A nanobody against a bacterial molybdopterin dinucleotide-binding domain

An arginine projects from a short helix of this bacterial molybdopterin dinucleotide-binding domain-containing protein, with a glutamate and a methionine nearby. A 119-residue nanobody was modelled against this surface. All structures and outcomes described here were computed, and none was tested by experiment.

Target sequence: MRAFQPLQVVGYVASRRGDAERGPLVRIRPEDARMRLIDDGELVWVYGPRRHELAPVAYDDSLPKGGIVVRDLAGVAITEIVKLVKMDVDHRPVLTKNLA

Starting nanobody: QVKLQESGGGLVQPGGSLRLSCASSVPTSDIFFHGWYRQAPGKQRELVAGIDRDGNTNYADSVKGRFTISRDDAKNTVFLQMNSLTTEDTAVYYCNALLRIGGKFQAYWGQGTQVTVSS

Predicted starting complex, target first:
């Protein structure tokens, strides 16, 4: 069993019609993600106080230690503590460049 | 191309020590995060120790006080000193490095080194 410091929501983005990027996202400090074995761009479950929601992760090295910025996640709010739980990514297809 | 080469694994008795090394083909000063991870048969891969660019370290609770991660930028190498080993430490140990290349973060893994703690 591994114990990590909890992640705290320090910013929330509610996207607007016309934004270039919309939908669920978690921005996280790269070091915090690596400690959890979470890759840049990986889909994770975001466990908040009320529900869990699926969101991709984006590394952001401007964030404070233990802080995350979430976009379009109705189940969480600023100041709340979340846990990120990896999806079972071993089910994704493996692409090989050497089939020829 | 970025390559990580692990060394220092082997067989050791309980209570013994080992020092793992992870040599990088790129300067360790360019690496955002180095991590040592381990995986025992039938178990999930887990973080053992990590060190960031600023020298801040983090350890799994199970190894705190026994293991030490360190970085030698002159040798482009990250070390894991493992003391007071127990059979619970038996696993394949993997080195990982996170770089930022062209504005994107990329993670690289070594092939792993076996550590076996057995009488």
């Amino acid at each position: 069993m591994r114990a990590f410091q909890p992640l705290q929501v320090v910013g929330y983005v509610a996207s607007r019609r016309g934004d270039a990027e919309r939908g669920p996202l978690v921005r996280i400090r790269p070091e915090d993600a690596r400690m959890r074995l979470i890759d840049d761009g990986e889909l994770v479950w975001v466990y908040g106080p009320r529900r869990h929601e699926l969101a991709p992760v984006a590394y952001d090295d401007s964030l404070p230690k233990g802080g995350i910025v979430v976009r379009d996640l109705a189940g969480v709010a600023i100041t709340e503590i979340v846990k990120l739980v990896k999806m079972d990514v071993d089910h994704r297809p493996v692409l090989t460049k050497n089939l020829a | 191309q970025v390559k990580l080469q692990e060394s220092g694994g082997g067989l050791v008795q309980p209570g013994g020590s080992l020092r793992l090394s992870c040599a990088s083909s790129v300067p360790t000063s360019d690496i955002f995060f180095h991590g040592w991870y381990r995986q025992a048969p039938g178990k999930q891969r887990e973080l053992v120790a990590g060190i960031d660019r600023d020298g801040n370290t983090n350890y799994a609770d199970s190894v705190k006080g026994r293991f030490t991660i360190s970085r030698d930028d002159a040798k482009n190498t990250v070390f894991l000193q493992m003391n007071s080993l127990t059979t619970e430490d038996t696993a394949v140990y993997y080195c990982n490095a996170l770089l930022r290349i062209g504005g994107k973060f990329q993670a690289y893994w070594g092939q792993g080194t076996q550590v076996t703690v057995s009488s």

Numbering runs sequentially along each chain, without an antibody scheme. At the start, the target's Arg34 formed hydrogen bonds with the binder's Tyr37 and Asn96 and lay against Phe33 and Leu98. The binder's Phe32, Arg100 and Phe105 gathered around the target's Asp61.

The D52L/N56L variant was assessed first, and its predicted binding was far weaker than that of the starting design. In CDR2, Asp52 had formed a salt bridge with the target's Arg29 while lying near the like charge of Glu31, and Asn56 had only grazed Lys65. The variant had no reliable pose. Leucines may suit such charged surroundings poorly, but neither mutation was tested alone.

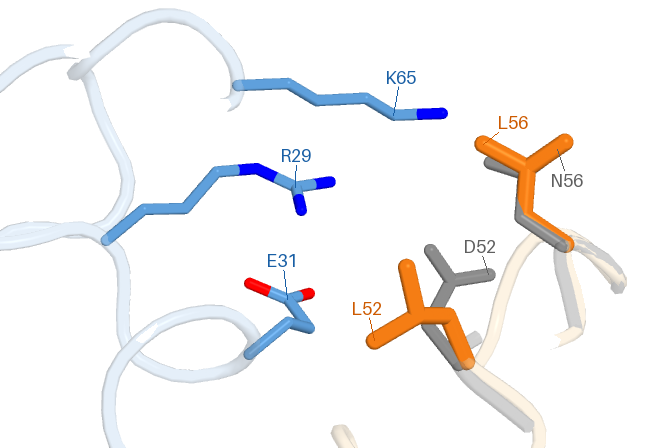
D52L/N56L overlaid on the earlier pose, with old side chains gray, new ones orange and the target's Arg29, Glu31 and Lys65 blue. Throughout, dashed lines are the polar contacts of just the one model drawn; the description keeps to bonds found in a majority of the models.

When L98I was introduced, the prediction was a large impairment. Leu98, in CDR3, had rested against the target's Arg34 and Tyr59, whereas the variant could not be placed with confidence. Isoleucine is equally hydrophobic but branches nearer the backbone, so shape probably mattered here.

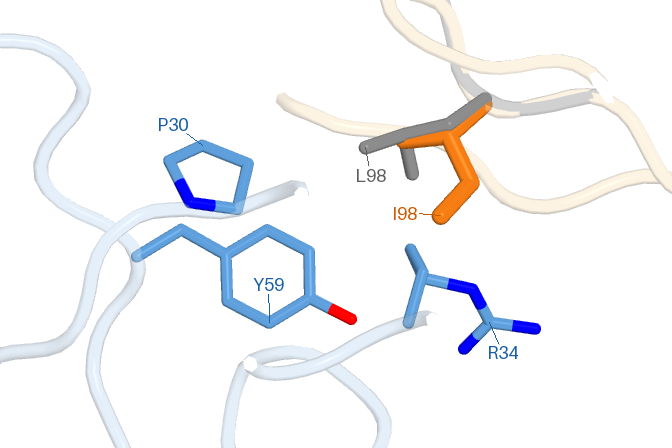
L98I overlaid on the earlier pose, beside the target's Pro30, Arg34 and Tyr59.

F32M/F33Y came next, and it greatly hurt predicted binding. In CDR1, Phe32 had lain against the target's Asp61, and Phe33 against Glu31, Arg34 and Met35. No dependable complex emerged. Either the loss of a ring at 32 or the added hydroxyl at 33 could have been responsible.

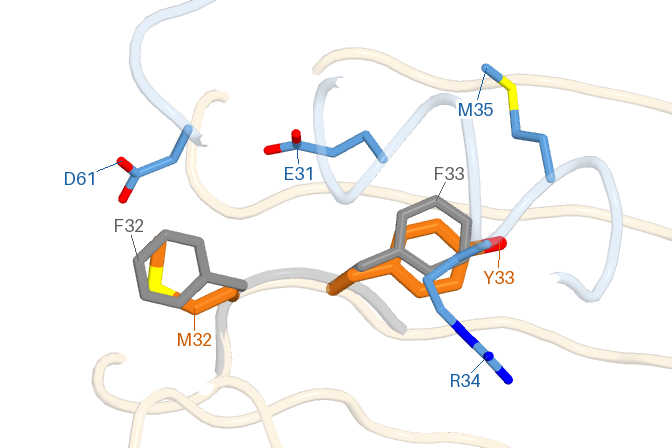
F32M/F33Y overlaid on the earlier pose, near the target's Glu31, Arg34, Met35 and Asp61.

The prediction for F105I placed it below the starting design. The CDR3 ring of Phe105 had spanned the target's Pro30, Tyr59 and Asp61. With isoleucine the pose was uncertain, perhaps because a compact branched chain could not cover that patch.

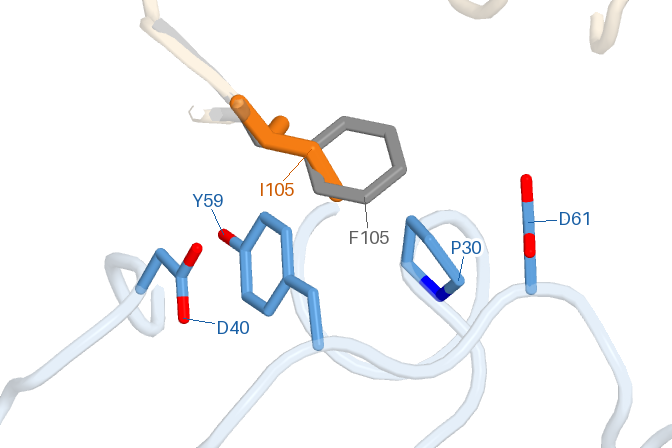
F105I overlaid on the earlier pose, with the target's Pro30, Tyr59 and Asp61.

Introducing D52E/N96V lowered the expected affinity, and the binder's position became unclear. Glutamate kept the negative charge that had lain between the target's Arg29 and Glu31, on a longer chain. Valine could not reproduce the side-chain hydrogen bond from Asn96, in CDR3, to Arg34. The two effects could not be separated.

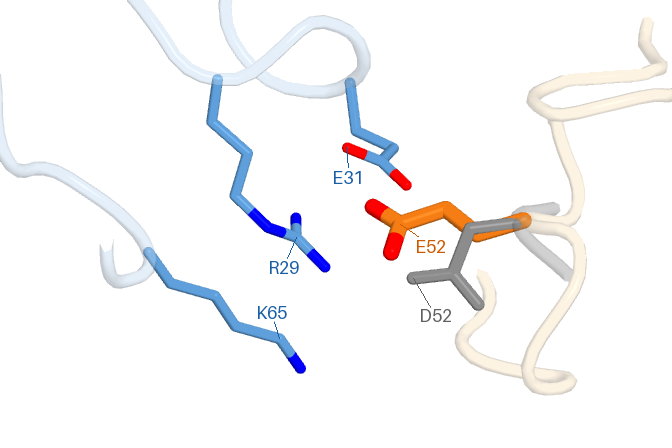
D52E overlaid on the earlier pose, near the target's Arg29, Glu31 and Lys65.

The F33Y/N56Q variant was predicted to bind far more weakly than the starting design and gave no trustworthy pose. Phe33 had sat against the target's helix, while Asn56 had scarcely reached Lys65. Both variants carrying Tyr33 had now fared badly, which suggested little room for a hydroxyl there, although each carried a second mutation.

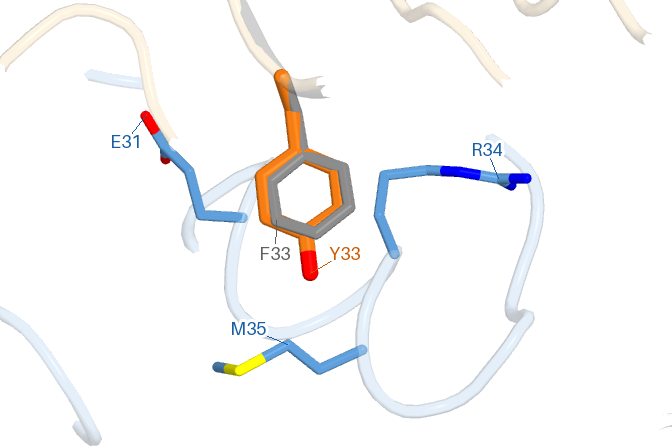
F33Y overlaid on the earlier pose, against the target's Glu31, Arg34 and Met35.

With N58L, the computed verdict was impairment. Asn58, in CDR2, had leaned on the target's Met35, and leucine might seem a natural partner for methionine. Yet no firm pose was found, and the original contact did not explain why.

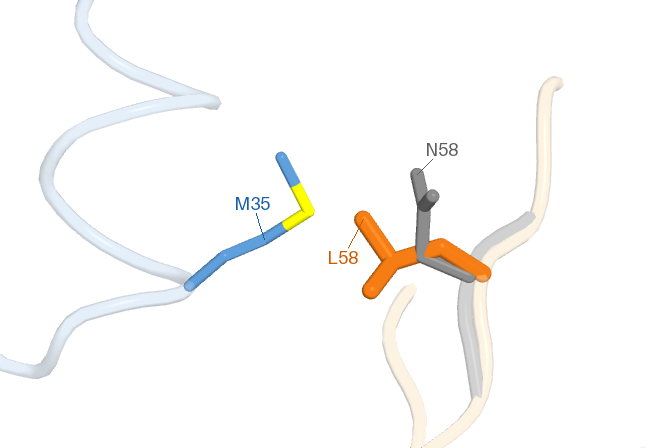
N58L overlaid on the earlier pose, beside the target's Met35.

N56W followed, and it hurt modelled binding. Asn56 had merely brushed the target's Lys65, but the tryptophan variant could not be positioned reliably. So faint a contact explained little, though the bulky indole may have crowded the edge of the interface.

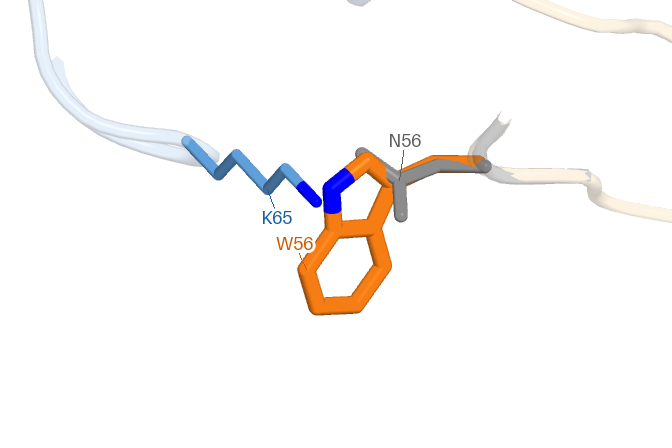
N56W overlaid on the earlier pose, near the target's Lys65.

N96V/R100P ranked far below the starting design in predicted binding, with no settled pose. These CDR3 mutations removed the groups behind Asn96's hydrogen bond to the target's Arg34 and Arg100's salt bridge to Asp61. Proline might also have distorted the loop. The starting design remained the best so far.

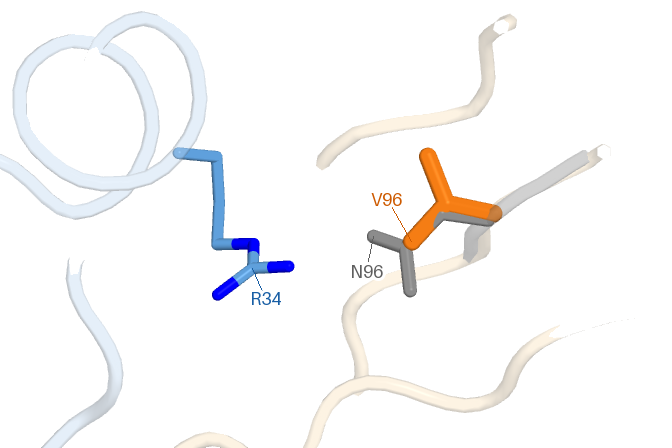
N96V overlaid on the earlier pose, beside the target's Arg34.

Introducing F32Y/R100K raised the predicted affinity. Tyr32 lay against the target's Asp61 as phenylalanine had, and added a hydrogen bond to it, while Lys100 preserved the salt bridge that arginine had made. A carboxylate readily accepts both a hydroxyl and a cation, so the new bond was a plausible cause, although neither mutation was isolated. Both were carried forward in the new best design.

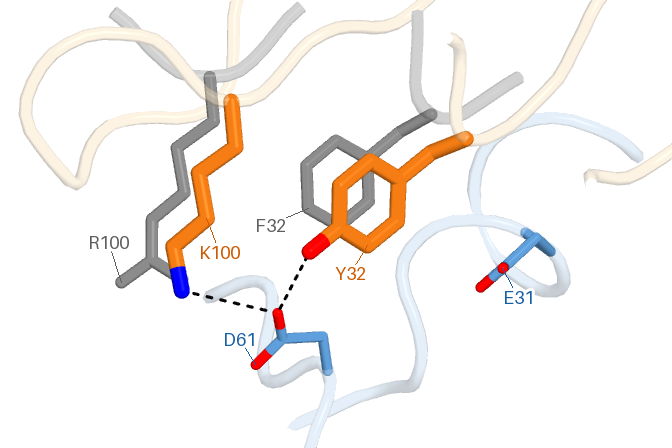
F32Y/R100K with the target's Glu31 and Asp61.

For the N58T/L98G variant, computed binding was far weaker than that of the best design so far, and the pose was unresolved. Asn58 had touched the target's Met35, and Leu98 had covered Pro30, Arg34 and Tyr59. Glycine probably left a gap there, consistent with the sensitivity seen with L98I, but threonine may have contributed too.

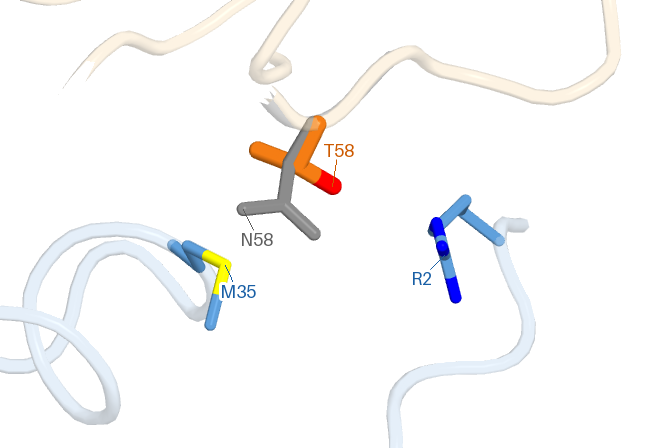
N58T overlaid on the earlier pose, near the target's Arg2 and Met35.

When F105Y was introduced, the prediction was essentially no change. Tyrosine kept the ring's contacts with the target's Pro30, Tyr59 and Asp61 and added a hydrogen bond to Asp61. That aspartate already had Tyr32 and Lys100 as partners, so another may have offered little. Phe105 was retained.

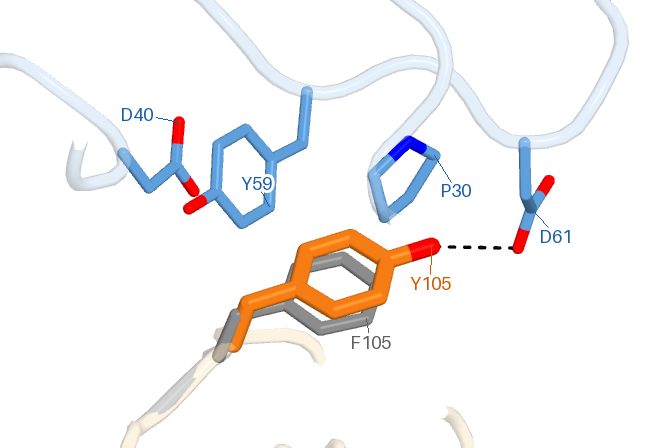
F105Y with the old binder overlaid on the new pose, beside the target's Pro30, Tyr59 and Asp61.

D52N was examined next, and it helped predicted binding. In the best design so far, Asp52 made only glancing contact with the target's Arg29 and Glu31. Asn52 instead formed a hydrogen bond to the backbone of Glu31 and nestled against Glu31 and Met35. The neutral amide presumably avoided repulsion while supplying a donor that aspartate lacked.

The pose also shifted. The binder's Tyr32 reached the target's Pro30, Phe33 left Glu31, and Leu47 met Leu37 as Tyr37 withdrew from it. Tyr37 also moved its hydrogen bond from the backbone of Arg34 to the side chain. D52N was carried forward.

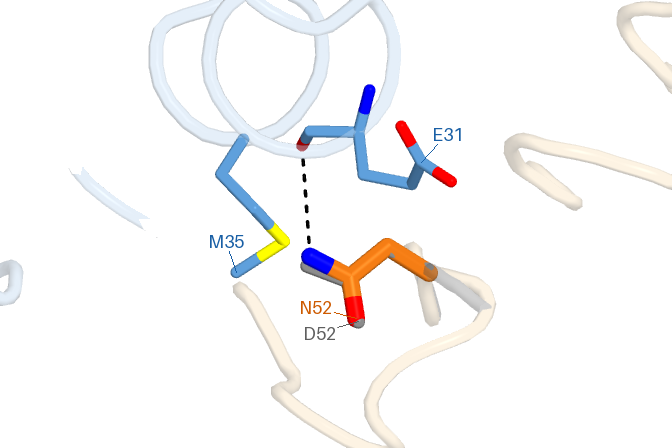
D52N with the old binder overlaid on the new pose, beside the target's Glu31 and Met35.

The prediction for F105L placed it far below the best design so far. Phe105 had still covered the target's Pro30, Tyr59 and Asp61, and leucine yielded no convincing complex. Together with the isoleucine and tyrosine variants, this suggested a need for a flat aromatic ring.

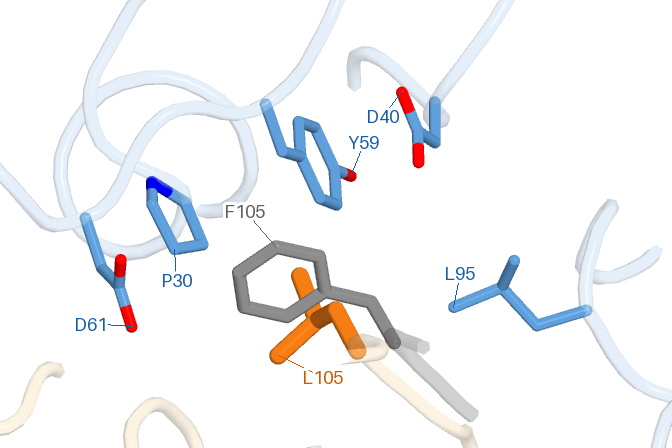
F105L overlaid on the earlier pose, with the target's Pro30, Tyr59 and Asp61.

Introducing T57D lowered the modelled affinity. Thr57, in CDR2, had just skimmed the target's Met35, and aspartate made no lasting contact. The pose moved, costing Asn52 its bond to the Glu31 backbone, Arg53 its packing against Glu31 and Asn56 its contact with Met35. The added charge seemed to act indirectly, by unsettling its neighbours in the loop.

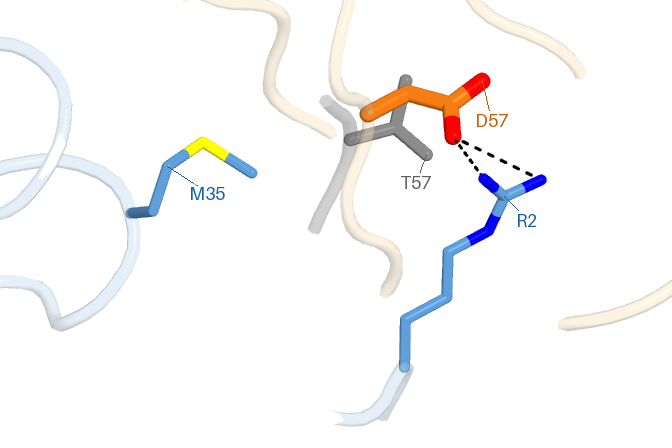
T57D near the target's Arg2 and Met35.

The N52F variant was expected to bind far more weakly than the best design so far, and its placement was unreliable. Asn52 had fitted against the target's Glu31 and Met35. A phenyl ring could not donate the hydrogen bond to the Glu31 backbone and was probably too large for the space.

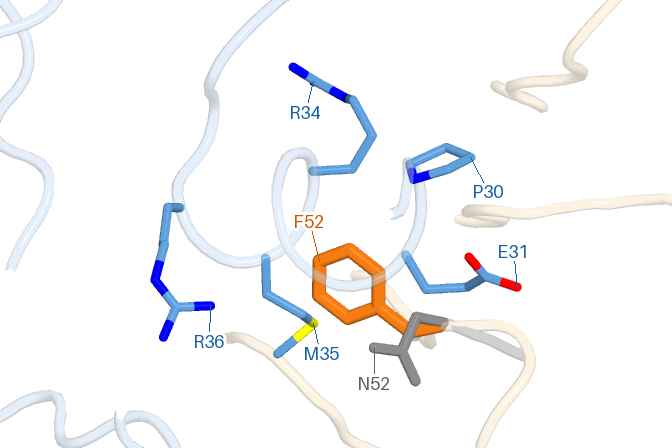
N52F overlaid on the earlier pose, near the target's Glu31, Arg34 and Met35.

The best design overall carried F32Y/D52N/R100K. It was predicted to bind far better than the starting nanobody, although confidence in its modelled interface was only moderate.

Final nanobody: QVKLQESGGGLVQPGGSLRLSCASSVPTSDIYFHGWYRQAPGKQRELVAGINRDGNTNYADSVKGRFTISRDDAKNTVFLQMNSLTTEDTAVYYCNALLKIGGKFQAYWGQGTQVTVSS

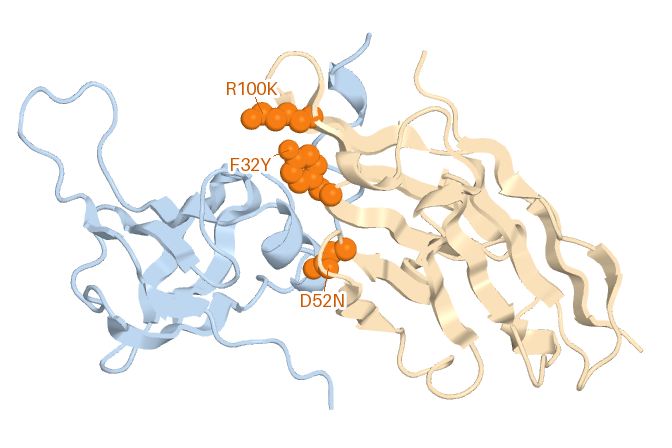
The final complex, with the target pale blue, the binder pale orange and side chains that differ from the start as orange spheres.

The predictions favored a binder that engaged both the target's helix and its Asp61 loop. At Asp61, they favored Tyr32 together with a cationic Lys100. Over the target's Pro30, Arg34 and Tyr59, they favored leucine at binder position 98 and an aromatic ring at 105, either phenylalanine or tyrosine. Along the helix, Phe33 covered Arg34 and Met35, Tyr37 bonded to Arg34, and position 52 did best with a small neutral amide able to reach the Glu31 backbone. Nearby, the binder's Arg53 and Asp54 paired with the target's Glu31 and Arg29, respectively.

The predictions disfavored isoleucine at 98, aliphatic replacements at 105, aspartate at 57, and the larger hydrophobic residues tried at 52, 56 and 58. Tyr33 and Val96 were also suspect, though each was seen only alongside another mutation.